Interviewer: The target is a helix-turn-helix domain-containing protein from Acinetobacter: MKKQLSMMSDFEKQKLLNQFLHAPTEQLFPQESVAVYLQCSTNTLQRLRCVGGGMPYTKIGRTVAYKKQDVLEYQESRTVMNTAQLAS

The starting binder is an antibody Fv: VH: QVQLQQSGPRLVRPSQTLSLTCAISGDSVNNDNSAWSWIRQSPSRGLEWLGRTVFLESWQNYYAVSVKSRITVNPDTSRNQFTLQLNSVTPEDTALYYCARISAEDGDGNAFKYWGQGTLVTVSS VL: QSALTQPASVSGSPGQSITISCTGTSSDIGLFGDVSWYQQHPDKAPKVLLYDDDERPSGVSSRFSGSKSGNTASLTISGLQAEDQADYHCSSKVTGNFEVFGGGTKLTVL

The predicted pose of the binder on its target:
């Protein structure tokens, strides 16, 4: 059974983060791992799935999964504006 | 209680810009739990999603590939509305146009629960 | 052309069950899609029947159910009634940011 992020200890969250950081870029992760990496709630991820503007996701049955590569690209796209603003 | 009221001309000449407005009551266009889309319907193509605007720290727009070179969706917070502009129209753009809303907070998930009344736009000389 | 394939028409008699299919690719439905279903009566805007493949909004009859297997989503209408005569559309949210629709299915209740 998947444990909700709100019930996880700091140790458990650090374990999720370490698993994410060491995984290959093609690996799929549940929303809890992605939320830990991005420092947001799983409710934020659900909102983005609904309204758009977030990362691509895959459904395996009823379970949502994110590809690590897409998570990294999403993070980069949100920080690139500072560099581009300085260059223009 | 969310309502979407459409307005705009029903006849547009080829090569001109089609412009439609969707006024919102019961929600704010910049509510970051809502996304605002334009969808059109024709006998030959059925329903076709054209694009969306959403406020996520800044305005983000997503457009269907088929129209992305010609489309702009503009939110207007002062009037609580959003507009469709479709440039360089042809008779193939003749369709019934709808605005529509998705909300993360209404239990509707990934579905368009709220629609405007529809505006039939004819593109003809 | 529509990104999702639906039969152009289906028919059934009152009291029967019918199923409408909606087929795409693995990127449209199988791996990425969140499928929704809409009912549209003449001269009306579409009304959501199902979202997230099989969830019903409040106020929608339990006669409407959804499923998804592989690249095909299905809407099943049980206990068919005359007022179910309408057009039915499927849609999918693709890659999280884009929407695609099927071509629509006309249901005739005989």
């Amino acid at each position: 059974m998947k444990k909700q992020l709100s019930m996880m200890s700091d140790f458990e969250k650090q374990k999720l983060l370490n698993q994410f950081l060491h995984a290959p870029t093609e690996q799929l992760f549940p929303q809890e791992s992605v939320a830990v990496y991005l420092q947001c709630s799983t409710n934020t991820l659900q909102r983005l799935r609904c309204v758009g503007g977030g990362m691509p996701y895959t459904k395996i049955g009823r379970t949502v999964a994110y590809k690590k590569q897409d998570v990294l690209e999403y993070q980069e796209s949100r920080t690139v504006m500072n560099t581009a603003q300085l260059a223009s | 209680q969310v309502q979407l009221q459409q307005s705009g001309p029903r006849l547009v000449r080829p090569s001109q810009t089609l412009s439609l407005t969707c006024a919102i009551s019961g929600d704010s266009v910049n509510n970051d739990n809502s996304a605002w889309s334009w969808i059109r319907q024709s006998p030959s193509r059925g329903l076709e999603w054209l694009g969306r605007t959403v406020f996520l720290e800044s305005w983000q727009n997503y457009y269907a590939v088929s129209v992305k070179s010609r489309i702009t969706v503009n939110p207007d917070t002062s009037r609580n509305q959003f507009t469709l502009q479709l440039n360089s129209v042809t008779p193939e753009d003749t369709a019934l146009y709808y605005c529509a809303r998705i909300s993360a907070e209404d239990g509707d998930g990934n579905a368009f629960k709220y629609w405007g009344q529809g505006t039939l736009v004819t593109v003809s000389s | 052309q529509s990104a999702l394939t639906q039969p152009a028409s289906v028919s059934g008699s009152p009291g029967q069950s019918i199923t409408i299919s909606c087929t795409g690719t693995s990127s449209d439905i199988g791996l990425f899609g969140d499928v929704s279903w809409y009912q549209q009566h003449p001269d009306k805007a579409p009304k959501v029947l199902l979202y997230d493949d099989d969830e019903r909004p409040s106020g929608v009859s339990s006669r409407f159910s959804g499923s998804k297997s592989g690249n095909t989503a299905s809407l099943t209408i049980s206990g068919l009634q005359a007022e179910d005569q309408a057009d039915y559309h499927c849609s999918s949210k693709v890659t999280g940011n884009f929407e695609v629709f099927g071509g629509g299915t006309k249901l005739t209740v005989l």

Where do they meet?

Designer: The heavy chain, HC, covers target Arg47, Leu48, Cys50, Val51 and Gly53, where a helix gives way to a loop. The light chain, LC, meets target Pro56 through Lys59, and Arg62. Binder residues always carry HC or LC, numbered sequentially along each chain; all others are the target's. The structures and binding effects here are all computed predictions, not measurements.

Interviewer: The first trial puts proline in place of HC Gly109, arginine in place of LC Gly30 and glutamate in place of LC Lys93. What happens?

Designer: It is inferior to the start by the score. LC Lys93 originally rests against Cys50 and hydrogen-bonds to its backbone, while both glycines only graze the target. The variant cannot be placed reliably, so the cause stays open.

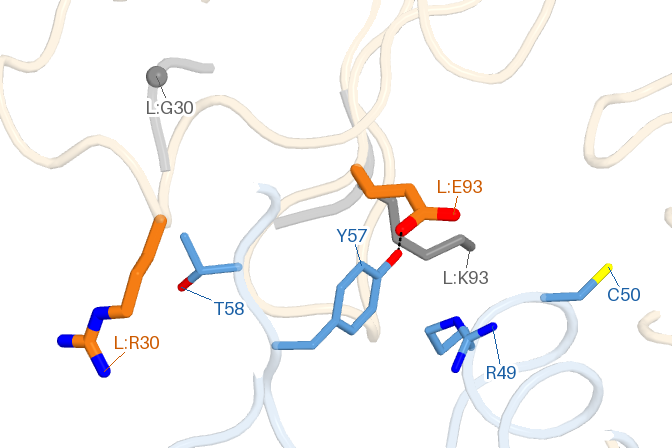
Swaps to LC Glu93 and LC Arg30, with old side chains gray, new ones orange, and target Arg49, Cys50, Tyr57 and Thr58 blue. These views use one predicted model apiece and draw its polar contacts as dashes; the text goes by what most predictions agree on, which may be fewer bonds.

Interviewer: What about glutamate in place of HC Arg52, with arginine in place of both HC Ser103 and HC Asn110?

Designer: That is also inferior by the score, so the start remains the running best. HC Arg52 donates a hydrogen bond to the Val51 backbone, which glutamate's side chain could not do. Without a dependable model of this complex, though, no single swap can be blamed.

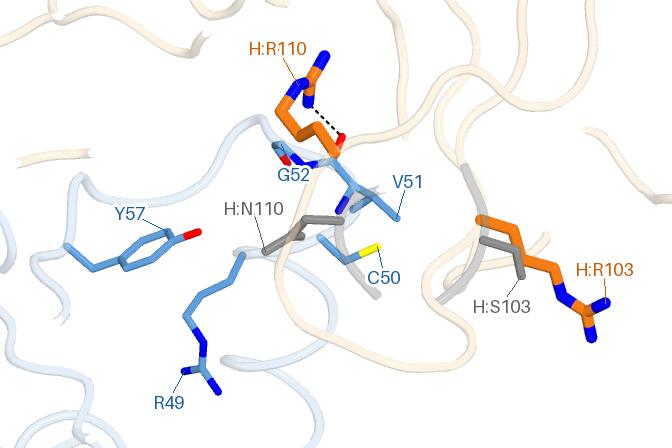
Swaps to HC Arg110 and HC Arg103, with target Arg49, Cys50 and Val51.

Interviewer: And glutamate in place of LC Asp53?

Designer: By the score it is superior, and becomes the running best. Both acids form a salt bridge with Lys59. The longer side chain may reach more comfortably, but the contacts show no difference.

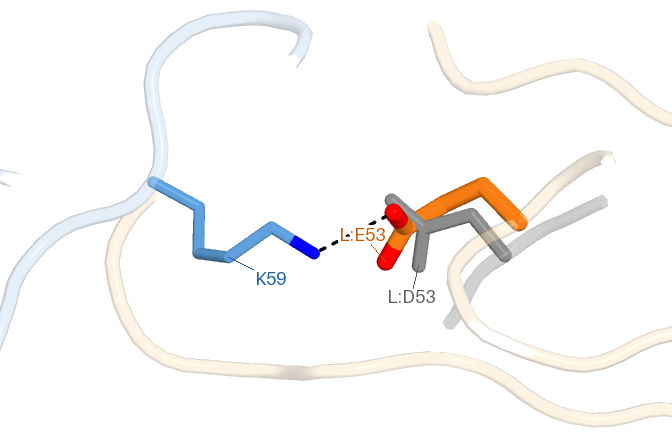
The swap to LC Glu53, with target Lys59.

Interviewer: Methionine in place of HC Asn110?

Designer: It is about level by the score and is not kept. Methionine lies against Arg49 and Cys50, which asparagine only brushes, but the added contact brings no evident benefit.

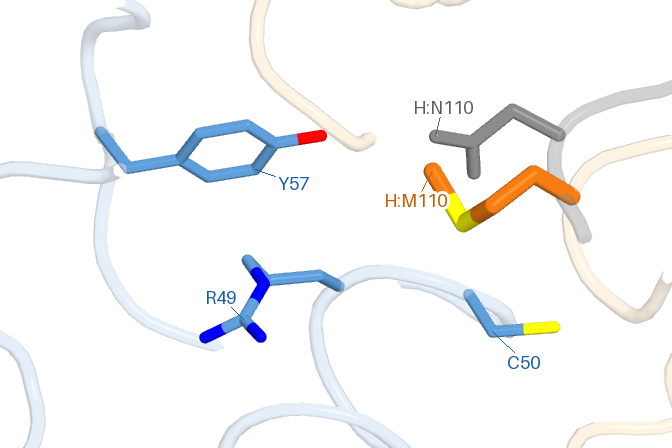
The swap to HC Met110, with target Arg49, Cys50 and Tyr57.

Interviewer: How about serine in place of HC Asp32, proline in place of HC Asn110 and tyrosine in place of LC Phe32?

Designer: The combination is superior by the score and carries forward. HC Ser32 gives up a salt bridge to Arg47 but keeps the backbone hydrogen bond. HC Pro110 settles against Cys50, and LC Tyr32 contacts Tyr57 as well as Thr58. Nearby, LC Asp52 gains a salt bridge to Lys59 and LC Leu31 leaves Thr58. The swaps' contributions cannot be separated.

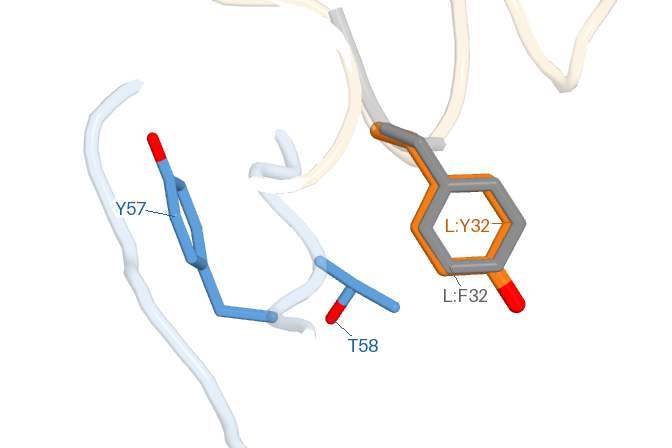
The swap to LC Tyr32, with target Tyr57 and Thr58.

Interviewer: Next come glutamine in place of LC Leu31, proline in place of LC Lys93 and arginine in place of LC Glu99.

Designer: Superior by the score, so all three join the running best. LC Gln31 keeps the backbone pairing with Lys59 and trades packing on Ile60 for a hydrogen bond to the Tyr57 backbone. LC Pro93 loses the bond to the Cys50 backbone, but LC Arg99 supplies one. The gains apparently outweigh further losses: LC Tyr32 with Thr58, LC Glu53 with Lys59, and the LC Asn97 bond to Gly53.

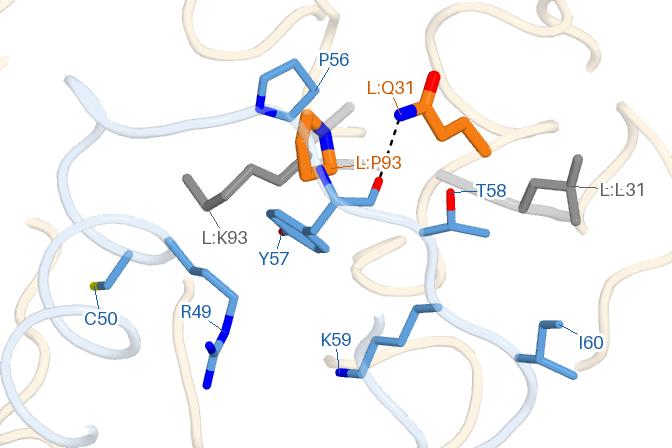
Swaps to LC Gln31 and LC Pro93, with target Cys50, Tyr57, Lys59 and Ile60.

Interviewer: What of serine in place of LC Gln31, threonine in place of LC Asp34 and leucine in place of LC Arg99?

Designer: This trial is inferior by the score and is dropped. The bonds to the Tyr57, Lys59 and Cys50 backbones go, as do the Lys59 salt bridges from LC Asp34 and LC Asp52. New hydrogen bonds to Thr58, Gln46 and Gly53 seem not to compensate.

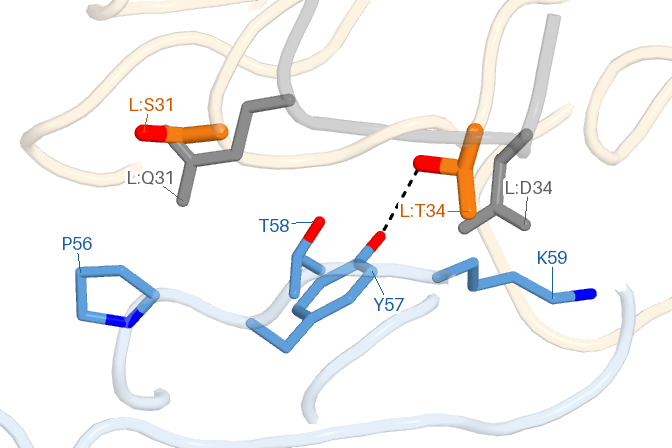
Swaps to LC Ser31 and LC Thr34, with target Tyr57, Thr58 and Lys59.

Interviewer: Glycine in place of HC Val54?

Designer: By the score, glycine is inferior, so valine stays. Valine makes a hydrophobic contact with Val51, and glycine has no side chain to replace it, which probably explains the drop.

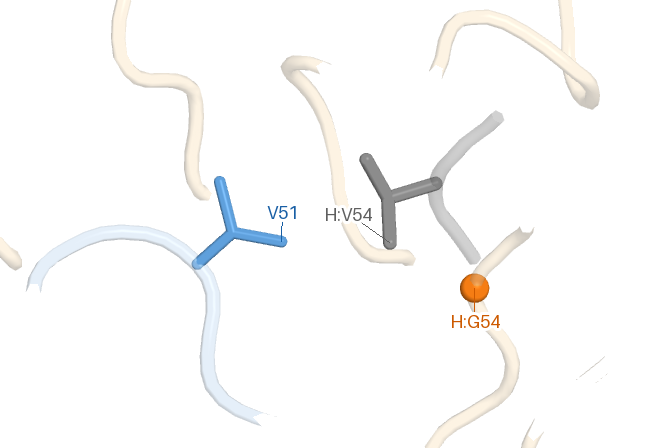
The swap to HC Gly54, with target Val51.

Interviewer: Isoleucine in place of LC Asp34?

Designer: It is inferior to the running best by the score. Isoleucine touches Tyr57 and Lys59 but cannot make aspartate's hydrogen bond to the first or salt bridge to the second. LC Arg99 also loses its Cys50 bond. Packing alone seems insufficient here.

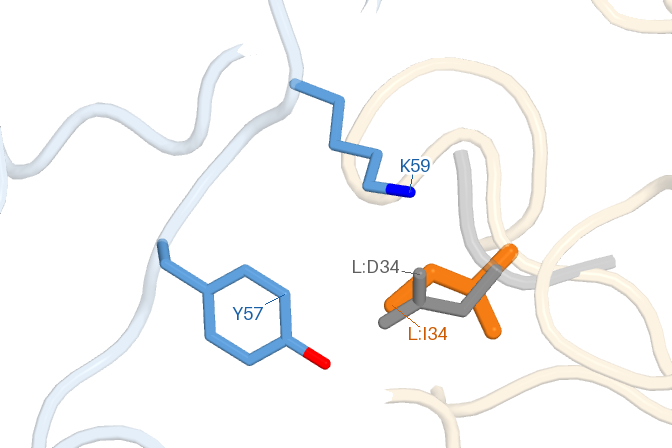
The swap to LC Ile34, with target Tyr57 and Lys59.

Interviewer: And tyrosine in place of HC Ala35?

Designer: That is far inferior by the score. Alanine's methyl group sits against Val51, where a ring may have no room. That is an inference, since the variant has no trustworthy pose.

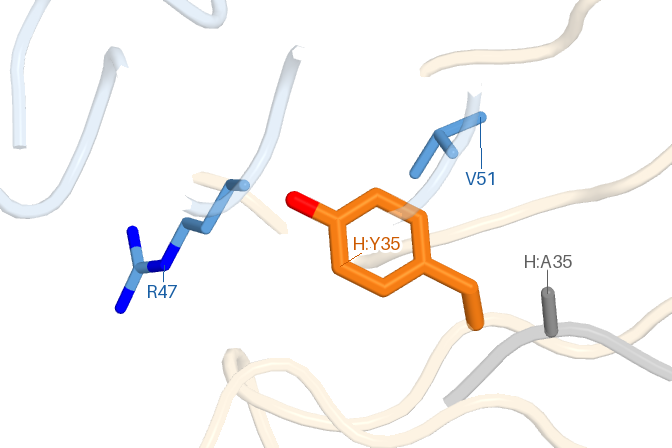
The swap to HC Tyr35, with target Arg47 and Val51.

Interviewer: Alanine in place of LC Val94?

Designer: Alanine is superior by the score, giving a new running best. Neither residue has a lasting target contact, so the effect is presumably indirect. HC Asn33 gains packing against Arg47, HC Leu56 against Gly53 and LC Asp34 against Lys59, while LC Arg99 releases Cys50.

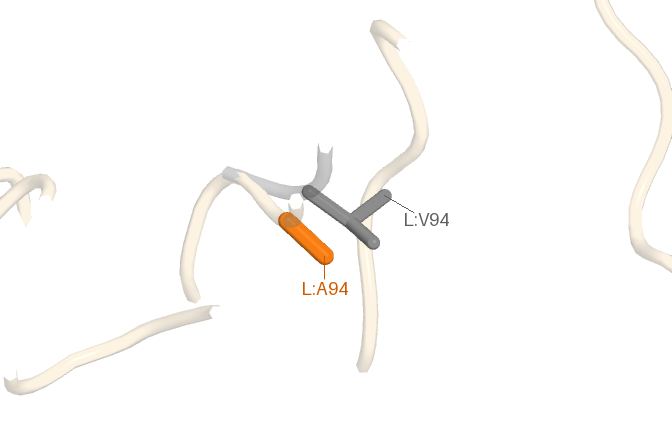
The swap to LC Ala94, with no target residue near enough to draw.

Interviewer: What about glycine in place of HC Asn33, asparagine in place of HC Leu56 and phenylalanine in place of LC Tyr32?

Designer: Together they are far inferior by the score. HC Gly33 hardly reaches Arg47, and polar HC Asn56 loses leucine's fit against Leu48, Val51 and Gly53. LC Phe32 still meets Tyr57. LC Arg99 regains its Cys50 bond, but LC Asn97 loses Gly53 packing and its Gly54 bond. Lost packing is a plausible cause, though no swap is isolated.

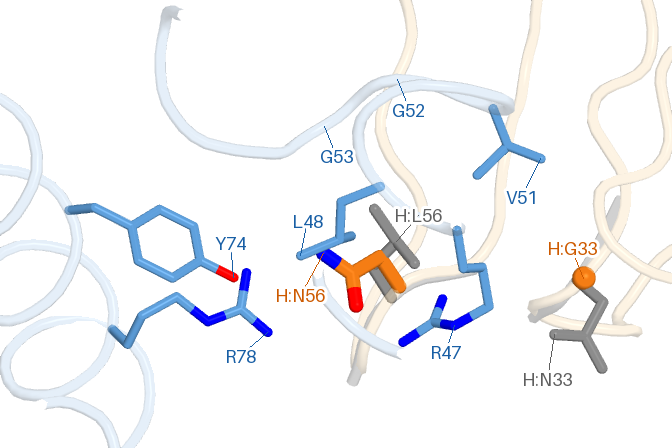
Swaps to HC Asn56 and HC Gly33, with target Arg47, Leu48, Val51 and Gly53.

Interviewer: Valine in place of LC Tyr32?

Designer: By the score it is far inferior, and tyrosine stays. Both lean on Tyr57, so the contacts do not explain the drop. A broad aromatic ring may cover that residue better than a short, branched side chain.

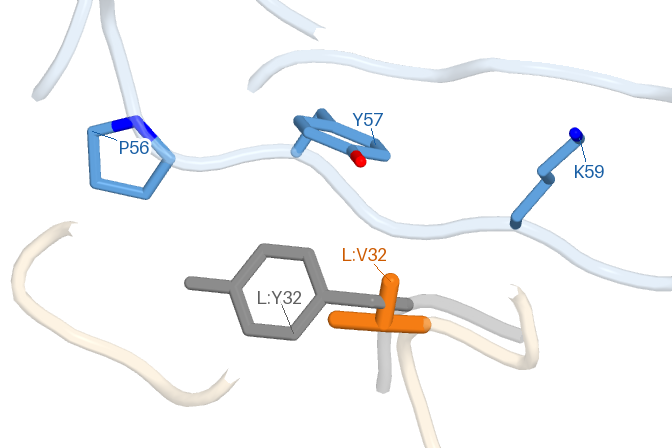
The swap to LC Val32, with target Pro56, Tyr57 and Lys59.

Interviewer: Tyrosine in place of HC Asn33?

Designer: The two are roughly tied by the score, so asparagine stays. Either lies against Arg47, suggesting that this position tolerates bulk without rewarding it.

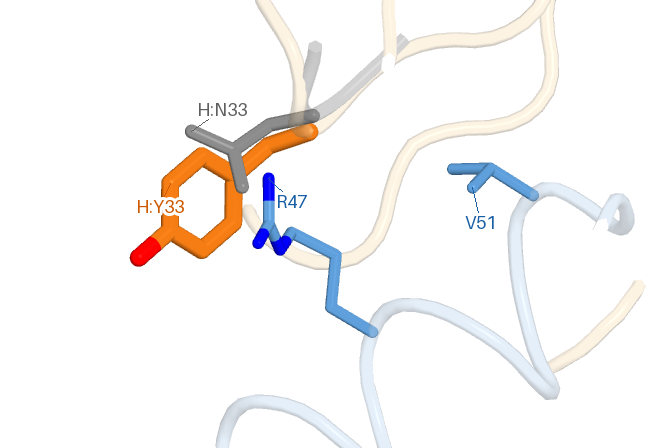
The swap to HC Tyr33, with target Arg47 and Val51.

Interviewer: Glycine in place of LC Asp34?

Designer: Far inferior by the score. Aspartate's Tyr57 hydrogen bond and its Lys59 salt bridge and packing vanish, LC Gln31 loses both its hydrogen bonds, and HC Leu56 leaves Gly53. Other LC residues find new contacts with Pro56 and Tyr57, apparently too little. Glycine may fare worse than isoleucine because it removes bulk as well as charge.

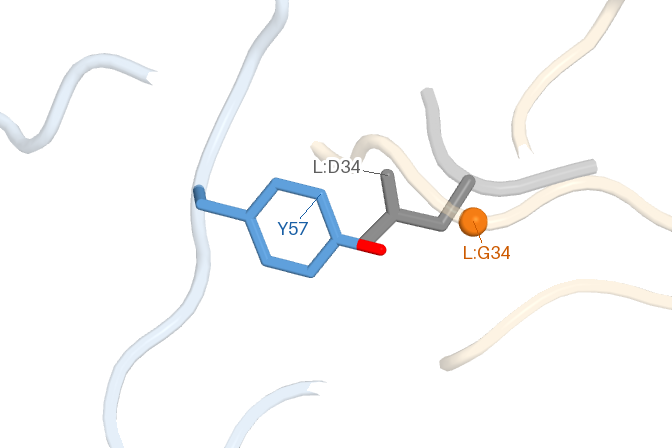
The swap to LC Gly34, with target Tyr57 and the old binder laid onto the new pose.

Interviewer: Threonine in place of LC Asn97?

Designer: It is about even by the score, leaving the running best unchanged. Threonine gives up asparagine's contacts along Gly52, Gly53 and Gly54, and some HC packing on Arg47 and Gly53 goes too. LC Phe98 now meets Cys50, Val51 and Gly52, which may offset that.

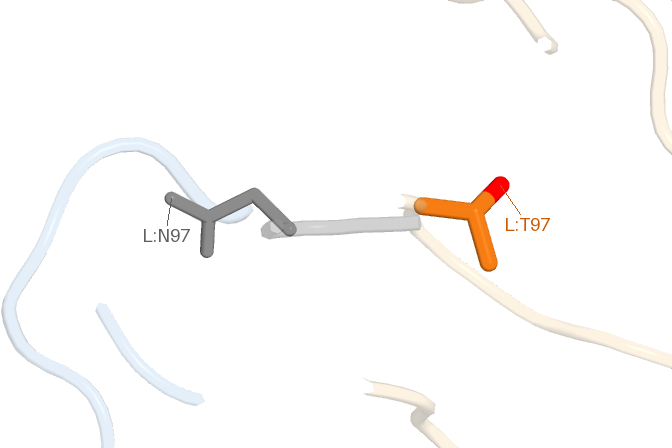
The swap to LC Thr97, with the old binder laid onto the new pose and no target residue near enough to draw.

Interviewer: Which design is best overall?

Designer: The one with HC Ser32, HC Pro110, LC Gln31, LC Tyr32, LC Glu53, LC Pro93, LC Ala94 and LC Arg99. It is far superior to the start by the score, and its interface is predicted with moderate confidence: VH: QVQLQQSGPRLVRPSQTLSLTCAISGDSVNNSNSAWSWIRQSPSRGLEWLGRTVFLESWQNYYAVSVKSRITVNPDTSRNQFTLQLNSVTPEDTALYYCARISAEDGDGPAFKYWGQGTLVTVSS VL: QSALTQPASVSGSPGQSITISCTGTSSDIGQYGDVSWYQQHPDKAPKVLLYDEDERPSGVSSRFSGSKSGNTASLTISGLQAEDQADYHCSSPATGNFRVFGGGTKLTVL

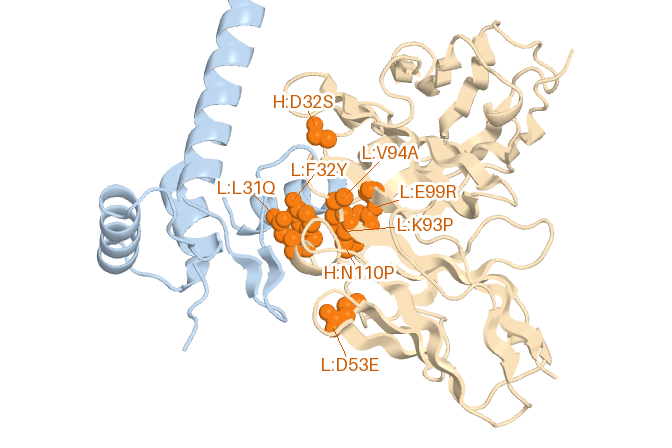
The final complex, with the target pale blue, the binder pale orange and side chains that differ from the start as orange spheres.

Interviewer: So what does this target want from a binder?

Designer: Around Val51, the predictions favor closely fitting hydrophobic side chains: small HC Ala35, HC Val54 and probably HC Leu56, with HC Arg52 bonding to the target backbone. At Tyr57 and Lys59, they favor an aromatic residue like LC Tyr32 and an acid like LC Asp34, accompanied by LC Gln31's hydrogen bonds. Other acids meet the target's positive charges: LC Asp52 at Lys59, LC Asp54 at Arg62 and HC Glu57 at Arg78. HC Asn33 and LC Asn97 appear more forgiving. The predictions argue against putting a large ring in place of HC Ala35, shrinking HC Val54 or LC Tyr32, and removing the charge of LC Asp34.